Designing a minibinder against a Micrococcales SGNH/GDSL hydrolase

The binder covers an exposed strand of this SGNH/GDSL hydrolase family protein from Micrococcales, together with the neighbouring helices and loops. Much of this surface is nonpolar, with arginines along its edges. The 64-residue binder pairs its first strand with the target's strand and lays its own helix against a target helix. All structures and outcomes described here are computed predictions rather than experimental measurements.

Target sequence: STPTHPQLRRESRSPPEVRRARNLVRIAETVGAPRVVLSSIPPLDDAPELATELNSYLEDLAGEQGWEWVDAAAGLRDGERFAPGMASDGVHPTQEGARVIGEAVREAVSG

Starting binder: MSFVPKSSENFLLLQLSFDGLYAYINYKGKVLEIPIKEDDSDYDKAFKKLLERVKKFIKEVKSS

A model of the two together, with the target as the first chain:
Amino acid sequence: STPTHPQLRRESRSPPEVRRARNLVRIAETVGAPRVVLSSIPPLDDAPELATELNSYLEDLAGEQGWEWVDAAAGLRDGERFAPGMASDGVHPTQEGARVIGEAVREAVSG
Amino acid sequence: MSFVPKSSENFLLLQLSFDGLYAYINYKGKVLEIPIKEDDSDYDKAFKKLLERVKKFIKEVKSS
Repeated sequence: STPTHPQLRRESRSPPEVRRARNLVRIAETVGAPRVVLSSIPPLDDAPELATELNSYLEDLAGEQGWEWVDAAAGLRDGERFAPGMASDGVHPTQEGARVIGEAVREAVSG
Repeated sequence: MSFVPKSSENFLLLQLSFDGLYAYINYKGKVLEIPIKEDDSDYDKAFKKLLERVKKFIKEVKSS
């Protein structure tokens, strides 16, 4: 019933983030839940444009799959980087940053 | 349980990060969290193990 091949998209070599995003689809198919929520990734202070580009790609993926997109990282950002107090190392949210993410996700999934 | 609440709805929350994958599965009130740092030298092998954990979880919840 399902095809054995991945997408017929034109790819000579998938970038790592594209391969990981494709694996998200496989997880969703395996779970079979009626509702799938894809959340934005936090910033990366050393390469903020990469986080922005990946979030744009993930948002498009959610649209293609019929998943909900939640920009849970919106409250962590000042521009494209972490706002003060949201990460101590430019990569991992602090406890407060995690609380902000959790509240955004809770609102989106609990209604 | 720092940022994802329990819910009675069946849903899957997905988040990709630069050092891993996070999946939060709520299914019939049972929860599975997949660790973000599933990152080793053989990514395809690590991903297969992750899928087997997901399959086992869903099978057990459906049969309970």

Each round makes substitutions in the reference, the best design so far, and is judged against it.

Round 1. Pro5 to Lys, Leu14 to His and Leu16 to Met together are predicted to impair binding. In the reference, loop residue Pro5 rests on target Arg106. On the first strand, Leu14 lies against target Leu24 and Trp67, and Leu16 against target Arg20, Leu54 and Leu58. The variant cannot be placed reliably, so its contacts are unknown. A polar histidine may suit the nonpolar site poorly, but no substitution is tested alone. The starting design remains the reference.

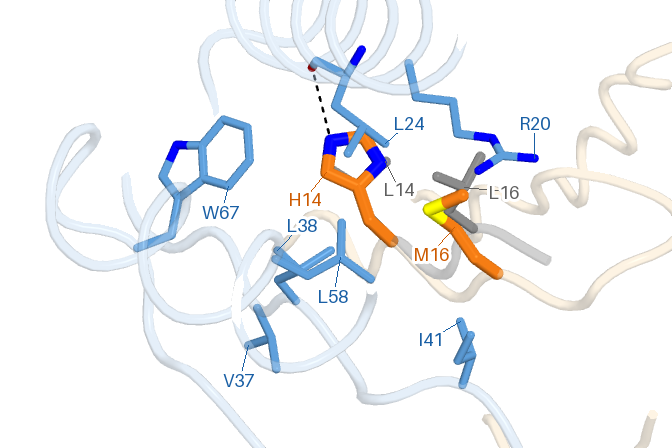
Leu14 to His and Leu16 to Met near target Arg20, Leu24, Leu58 and Trp67, with old side chains gray, new ones orange and target residues blue. Throughout, dashed lines are the polar contacts of just the one model drawn; the text counts only contacts that most of the models share.

Round 2. With Phe3 to Tyr and Asp19 to Phe, both in loops, predicted affinity increases. Phe3 lies on target Ile101 and Gly102, whereas Tyr3 only grazes target Arg106. Asp19 makes little contact, but Phe19 settles on target Val91. This new nonpolar contact could explain the gain, although the two effects cannot be separated. Both substitutions enter the reference.

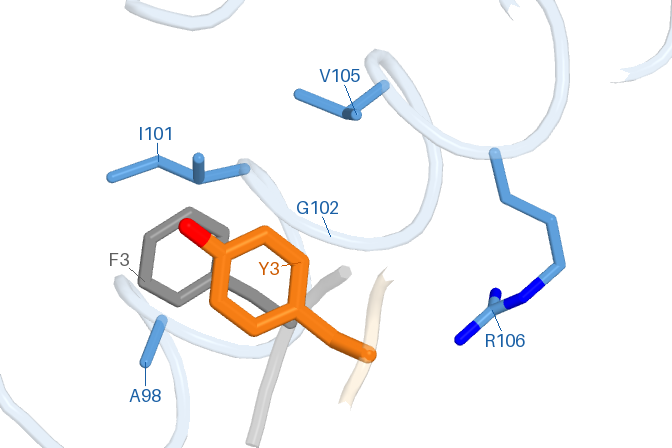
Phe3 to Tyr beside target Ile101, Gly102 and Arg106.

Round 3. Tyr43 to Glu is predicted to be tolerated, leaving binding about the same. From the binder's helix, the tyrosine leans on target Arg20 and hydrogen-bonds to target Asn23. Glutamate instead forms salt bridges with target Arg19 and Arg20. One favourable set of interactions apparently replaces another, and the reference keeps Tyr43.

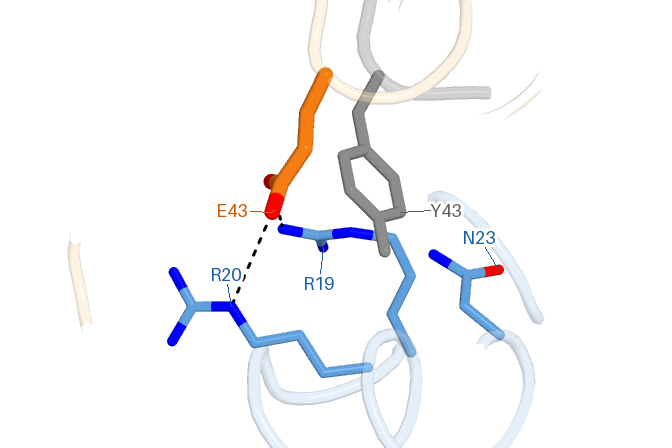
Tyr43 to Glu near target Arg19, Arg20 and Asn23.

Round 4. Leu12 to Ser gives what is expected to be a weaker binder. Serine preserves the first strand's backbone hydrogen bonds to target Arg35 and Val37, but loses the leucine's contacts with target Ile27, Ala28, Val31 and Val36. Strand pairing alone seems insufficient when this hydrophobic patch is left unfilled. Leu12 stays.

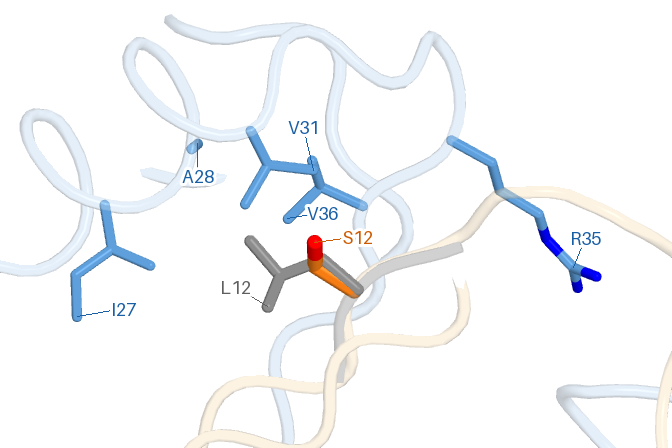
Leu12 to Ser among target Ile27, Ala28, Val31 and Val36.

Round 5. Lys48 to Glu is predicted to be advantageous. The lysine, on the binder's helix, has no lasting contact with the target, while glutamate forms a salt bridge with target Arg26. Reversing the charge probably adds an attraction without sacrificing any packing. Glu48 is carried forward.

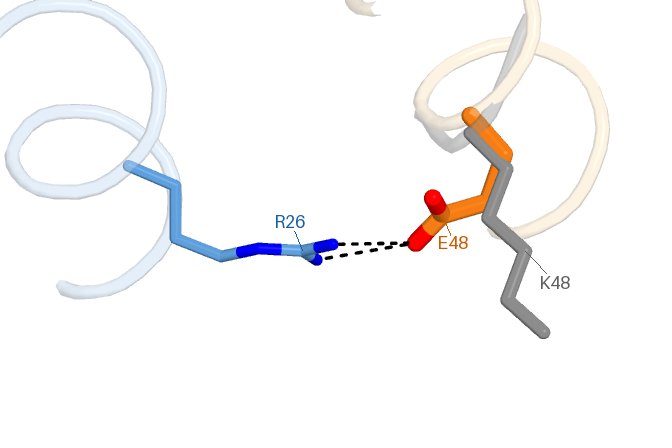
Lys48 to Glu beside target Arg26.

Round 6. After Asn10 to Leu, Phe18 to Met and Lys55 to Gln, predicted binding is much weaker. Loop residue Leu10 gains contact with target Val31 and Ala33, and helix residue Gln55 meets target Thr30 as the lysine does. In the loop after the first strand, Phe18 spans target Ile41, Leu44, Leu50, Ala51 and Leu54, but methionine reaches only Ile41 and Leu44. Losing the broad ring is a plausible cause, though it is not isolated. All three substitutions are discarded.

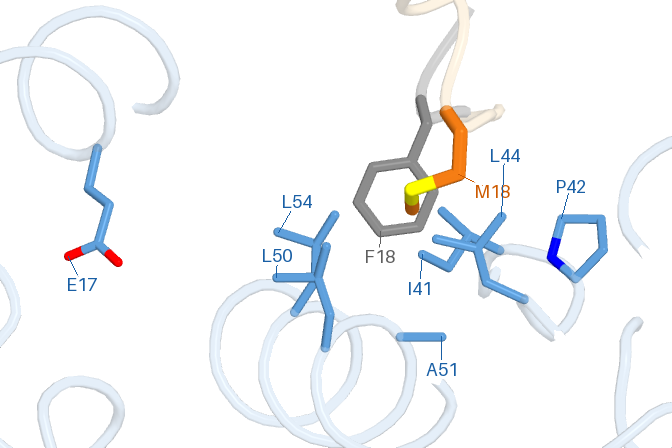
Phe18 to Met among target Ile41, Leu44, Leu50, Ala51 and Leu54.

Round 7. Tyr3 to Lys with Leu12 to Phe is predicted to be severely damaging. Tyr3, which in the current reference lies on target Gly102 and Val105, gives way to a lysine that merely brushes Gly102. Phe12 keeps the leucine's contacts and adds target Val31, yet binder Leu14 loses target Ile27 and Trp67, and binder Phe18 loses target Leu54. The larger ring may disturb the strand's seating, or the lysine may be a poor match for its nonpolar surroundings. Neither is kept.

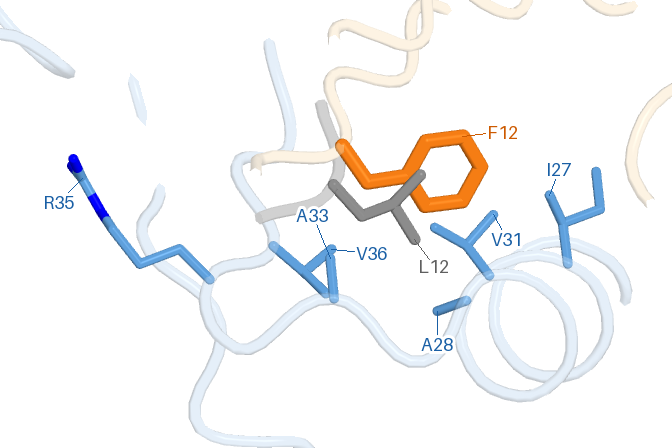
Leu12 to Phe among target Ile27, Ala28, Val31 and Val36.

Round 8. Predicted affinity decreases with Asn10 to Pro. Proline fits against target Pro34, which the asparagine hardly reaches. Elsewhere, binder Tyr3 leaves target Gly102 and Val105, and binder Asp44 loses a salt bridge to target Arg19, although binder Glu38 gains one to target Arg20. Proline's restricted backbone may reposition the loop at a cost that outweighs the local gain. Asn10 is retained.

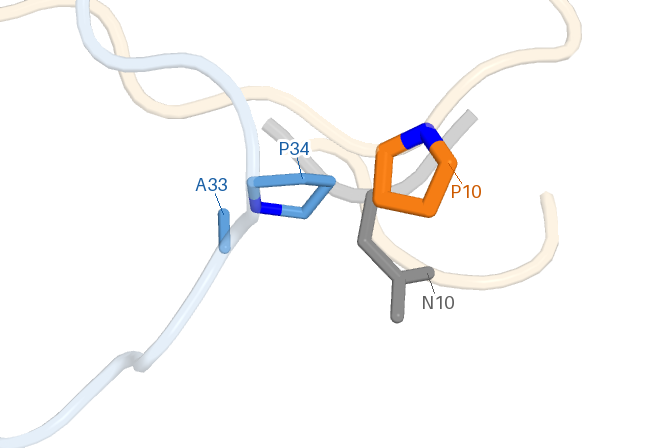
Asn10 to Pro beside target Ala33 and Pro34.

Round 9. The combination of Phe47 to Ser and Leu50 to Pro is expected to make a far weaker binder. Phe47 covers target Asn23, Arg26 and Ile27, and binder Leu50 also meets that isoleucine. Neither replacement maintains contact with the target. The pair strips nonpolar surface from the binder's helix, and proline probably distorts the helix too. The reference is unchanged.

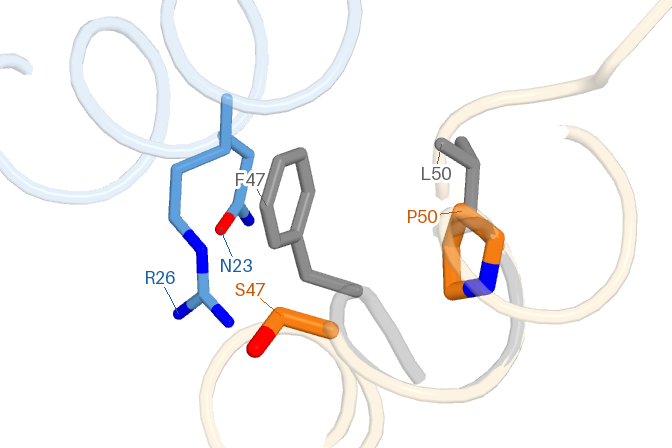
Phe47 to Ser and Leu50 to Pro near target Asn23 and Arg26, with the old binder overlaid on the new pose.

Round 10. Pro5 to Ile, Gln15 to Glu and Leu16 to Met are together predicted to improve binding. Ile5 keeps contact with target Val109 but not Arg106, and on the first strand Glu15 sits more loosely against target Ser39 than the glutamine does. Met16 retains target Arg20 and Leu58 while adding Ala21, Leu24 and Leu54. Binder Met1 also arrives on target Ala98 and Ile101. The flexible Met16 may fill its site better, but its presence in the weaker design of round 1 shows that it guarantees nothing. All three join the reference.

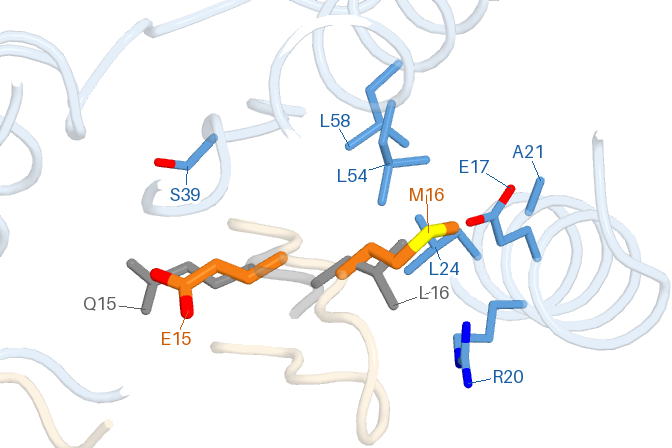
Leu16 to Met and Gln15 to Glu near target Arg20, Ala21, Leu24, Ser39 and Leu54.

Round 11. With Tyr27 to Gly, Glu48 to Asp and Leu51 to Glu, predicted affinity decreases sharply. No reliable complex emerges, so only the old contacts offer clues. Tyr27, on the second strand, skims target Val31 and Ala33, Glu48 pairs with target Arg26, and Leu51 lies on target Arg26 and Ile27. Glycine could destabilize the strand, aspartate could be too short, and Glu51 would bring charge to a largely nonpolar contact. None is adopted.

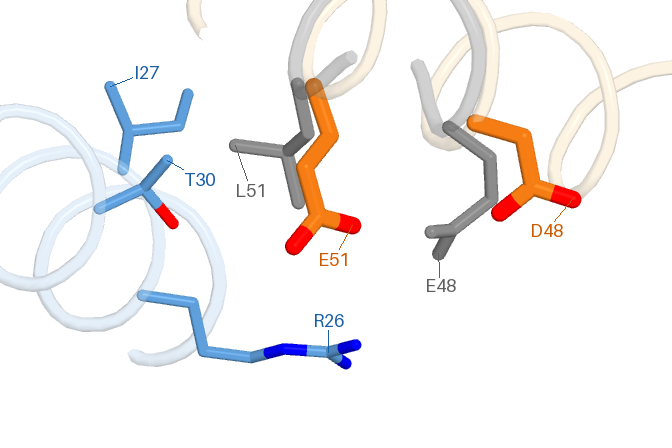
Leu51 to Glu and Glu48 to Asp near target Arg26, Ile27 and Thr30.

Round 12. Leu13 to Thr and Leu51 to Pro are jointly predicted to be damaging. On the first strand, the shorter threonine scarcely reaches target Val37 and Val105, both of which the leucine covers. Pro51 gives up target Arg26 and Ile27 and may bend the binder's helix. Either loss could account for the result, and both leucines stay.

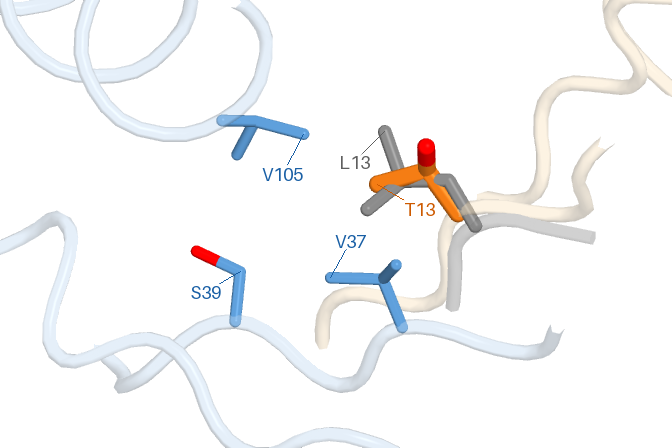
Leu13 to Thr beside target Val37, Ser39 and Val105.

Round 13. Predicted binding is weaker with Lys6 to Arg and Leu21 to Tyr. Loop position 6 remains at the fringe of the interface. On the second strand, Tyr21 keeps the leucine's contacts with target Arg20 and Leu24, adds Ile27 and hydrogen-bonds to Asn23. The binder's N-terminal residues both gain and lose partners, and the contacts offer no clear explanation for the decline. The reference stands.

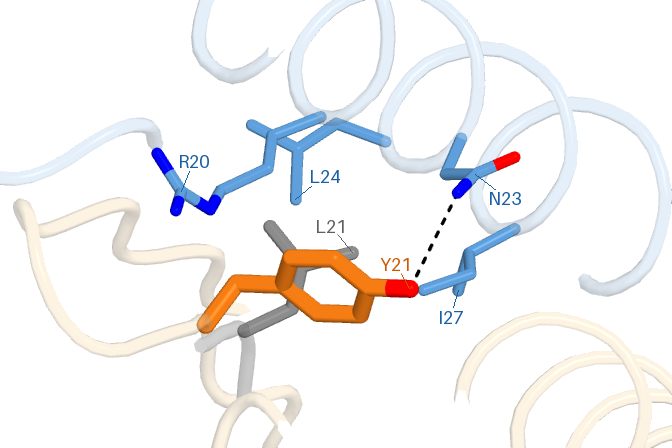
Leu21 to Tyr among target Arg20, Asn23, Leu24 and Ile27.

Round 14. Tyr3 to Ile combined with Leu51 to Trp is predicted to impair binding. Ile3 loses the tyrosine's hold on target Gly102 and Val105. Trp51 still covers target Arg26 and Ile27 and adds a hydrogen bond to target Thr30, but binder Leu14 loses target Val36 and binder Met16 loses target Ala21. The missing ring at position 3 or the added bulk at 51 could be responsible. Both are dropped.

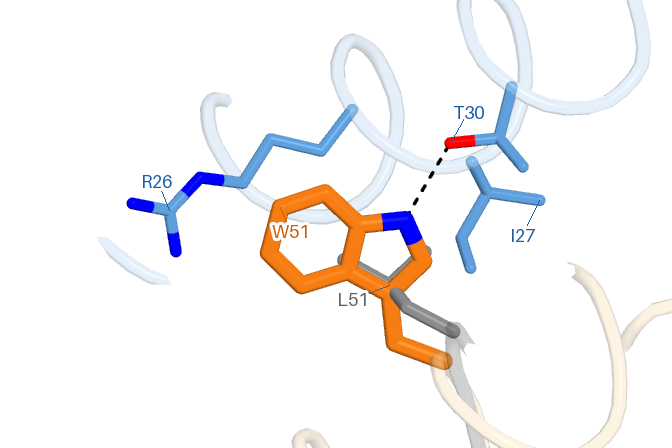
Leu51 to Trp against target Arg26, Ile27 and Thr30.

Round 15. Phe47 to Trp lowers predicted affinity. Tryptophan keeps contact with target Asn23 but loses Arg26 and Ile27. Like the small serine of round 9, the larger ring fails to reproduce phenylalanine's fit, suggesting that shape matters at this helix position. Phe47 remains.

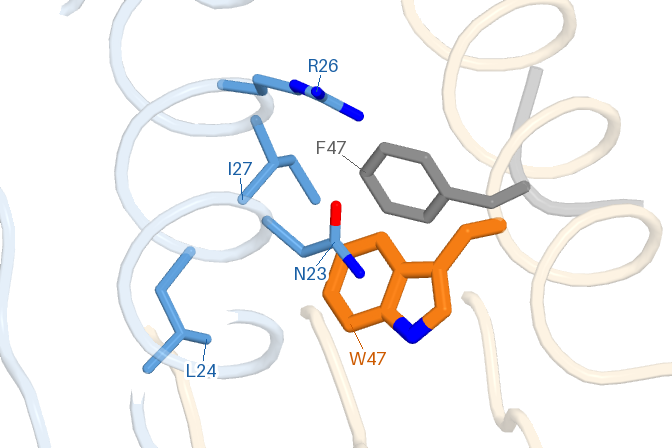
Phe47 to Trp near target Asn23, Arg26 and Ile27.

Round 16. Leu21 to Ile with Tyr27 to Leu yields what is expected to be a stronger binder. Ile21 keeps target Arg20 and Leu24 and adds Asn23, while Leu27 is as peripheral as the tyrosine. At the N-terminus, binder Met1 shifts toward target Pro93, and binder Tyr3 onto target Ala98 and Ile101. Isoleucine's preference for strands may help, but these modest changes do not single out a cause. Both substitutions are kept.

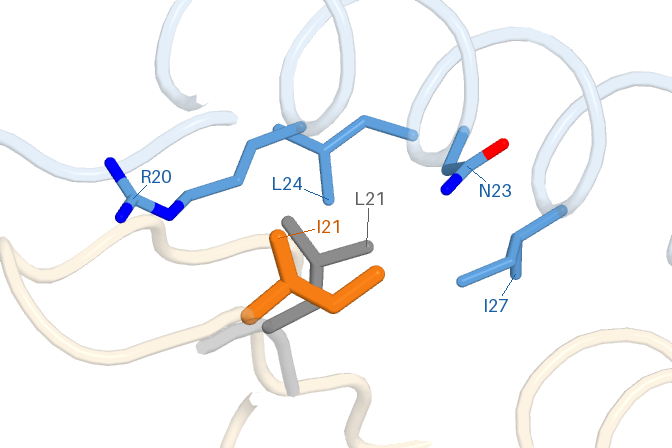
Leu21 to Ile among target Arg20, Asn23, Leu24 and Ile27.

The design from round 16 is the best overall, with a confidently modelled interface and much stronger predicted binding than the starting design. It carries Tyr3, Ile5, Glu15, Met16, Phe19, Ile21, Leu27 and Glu48.

Final binder: MSYVIKSSENFLLLEMSFFGIYAYINLKGKVLEIPIKEDDSDYDKAFEKLLERVKKFIKEVKSS

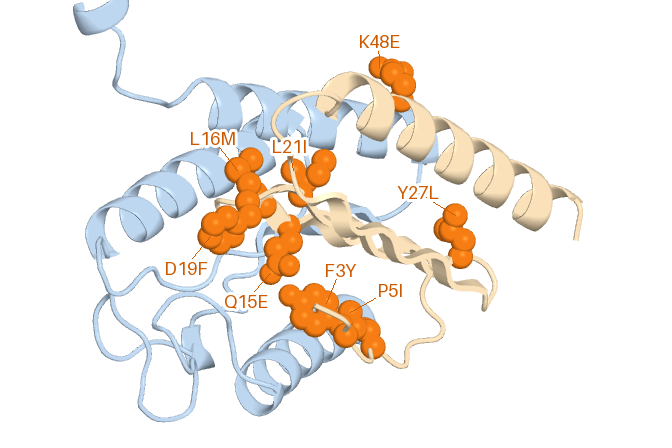
The final complex, with the target pale blue, the binder pale orange and side chains that differ from the start as orange spheres.

The predictions favor a binder strand that pairs with target Arg35, Val37 and Ser39 and presents nonpolar side chains on both faces: leucines at binder positions 12 to 14 and methionine at 16. The best designs follow this strand with Phe18, in the patch around target Ile41 and Leu54, and Phe19, on target Val91. They also have Tyr3 and Ile5 along the target helix bearing Ile101 and Val105, and a compact isoleucine at 21. On the binder's helix, the predictions favor Phe47, Leu50 and Leu51 around target Ile27, with Glu48 facing target Arg26; position 43 accepts tyrosine or glutamate. Single substitutions argue against serine at 12, proline at 10 and tryptophan at 47. Combined substitutions caution, less directly, against helix prolines and against polar or bulkier replacements for the interface leucines, even when these add contacts.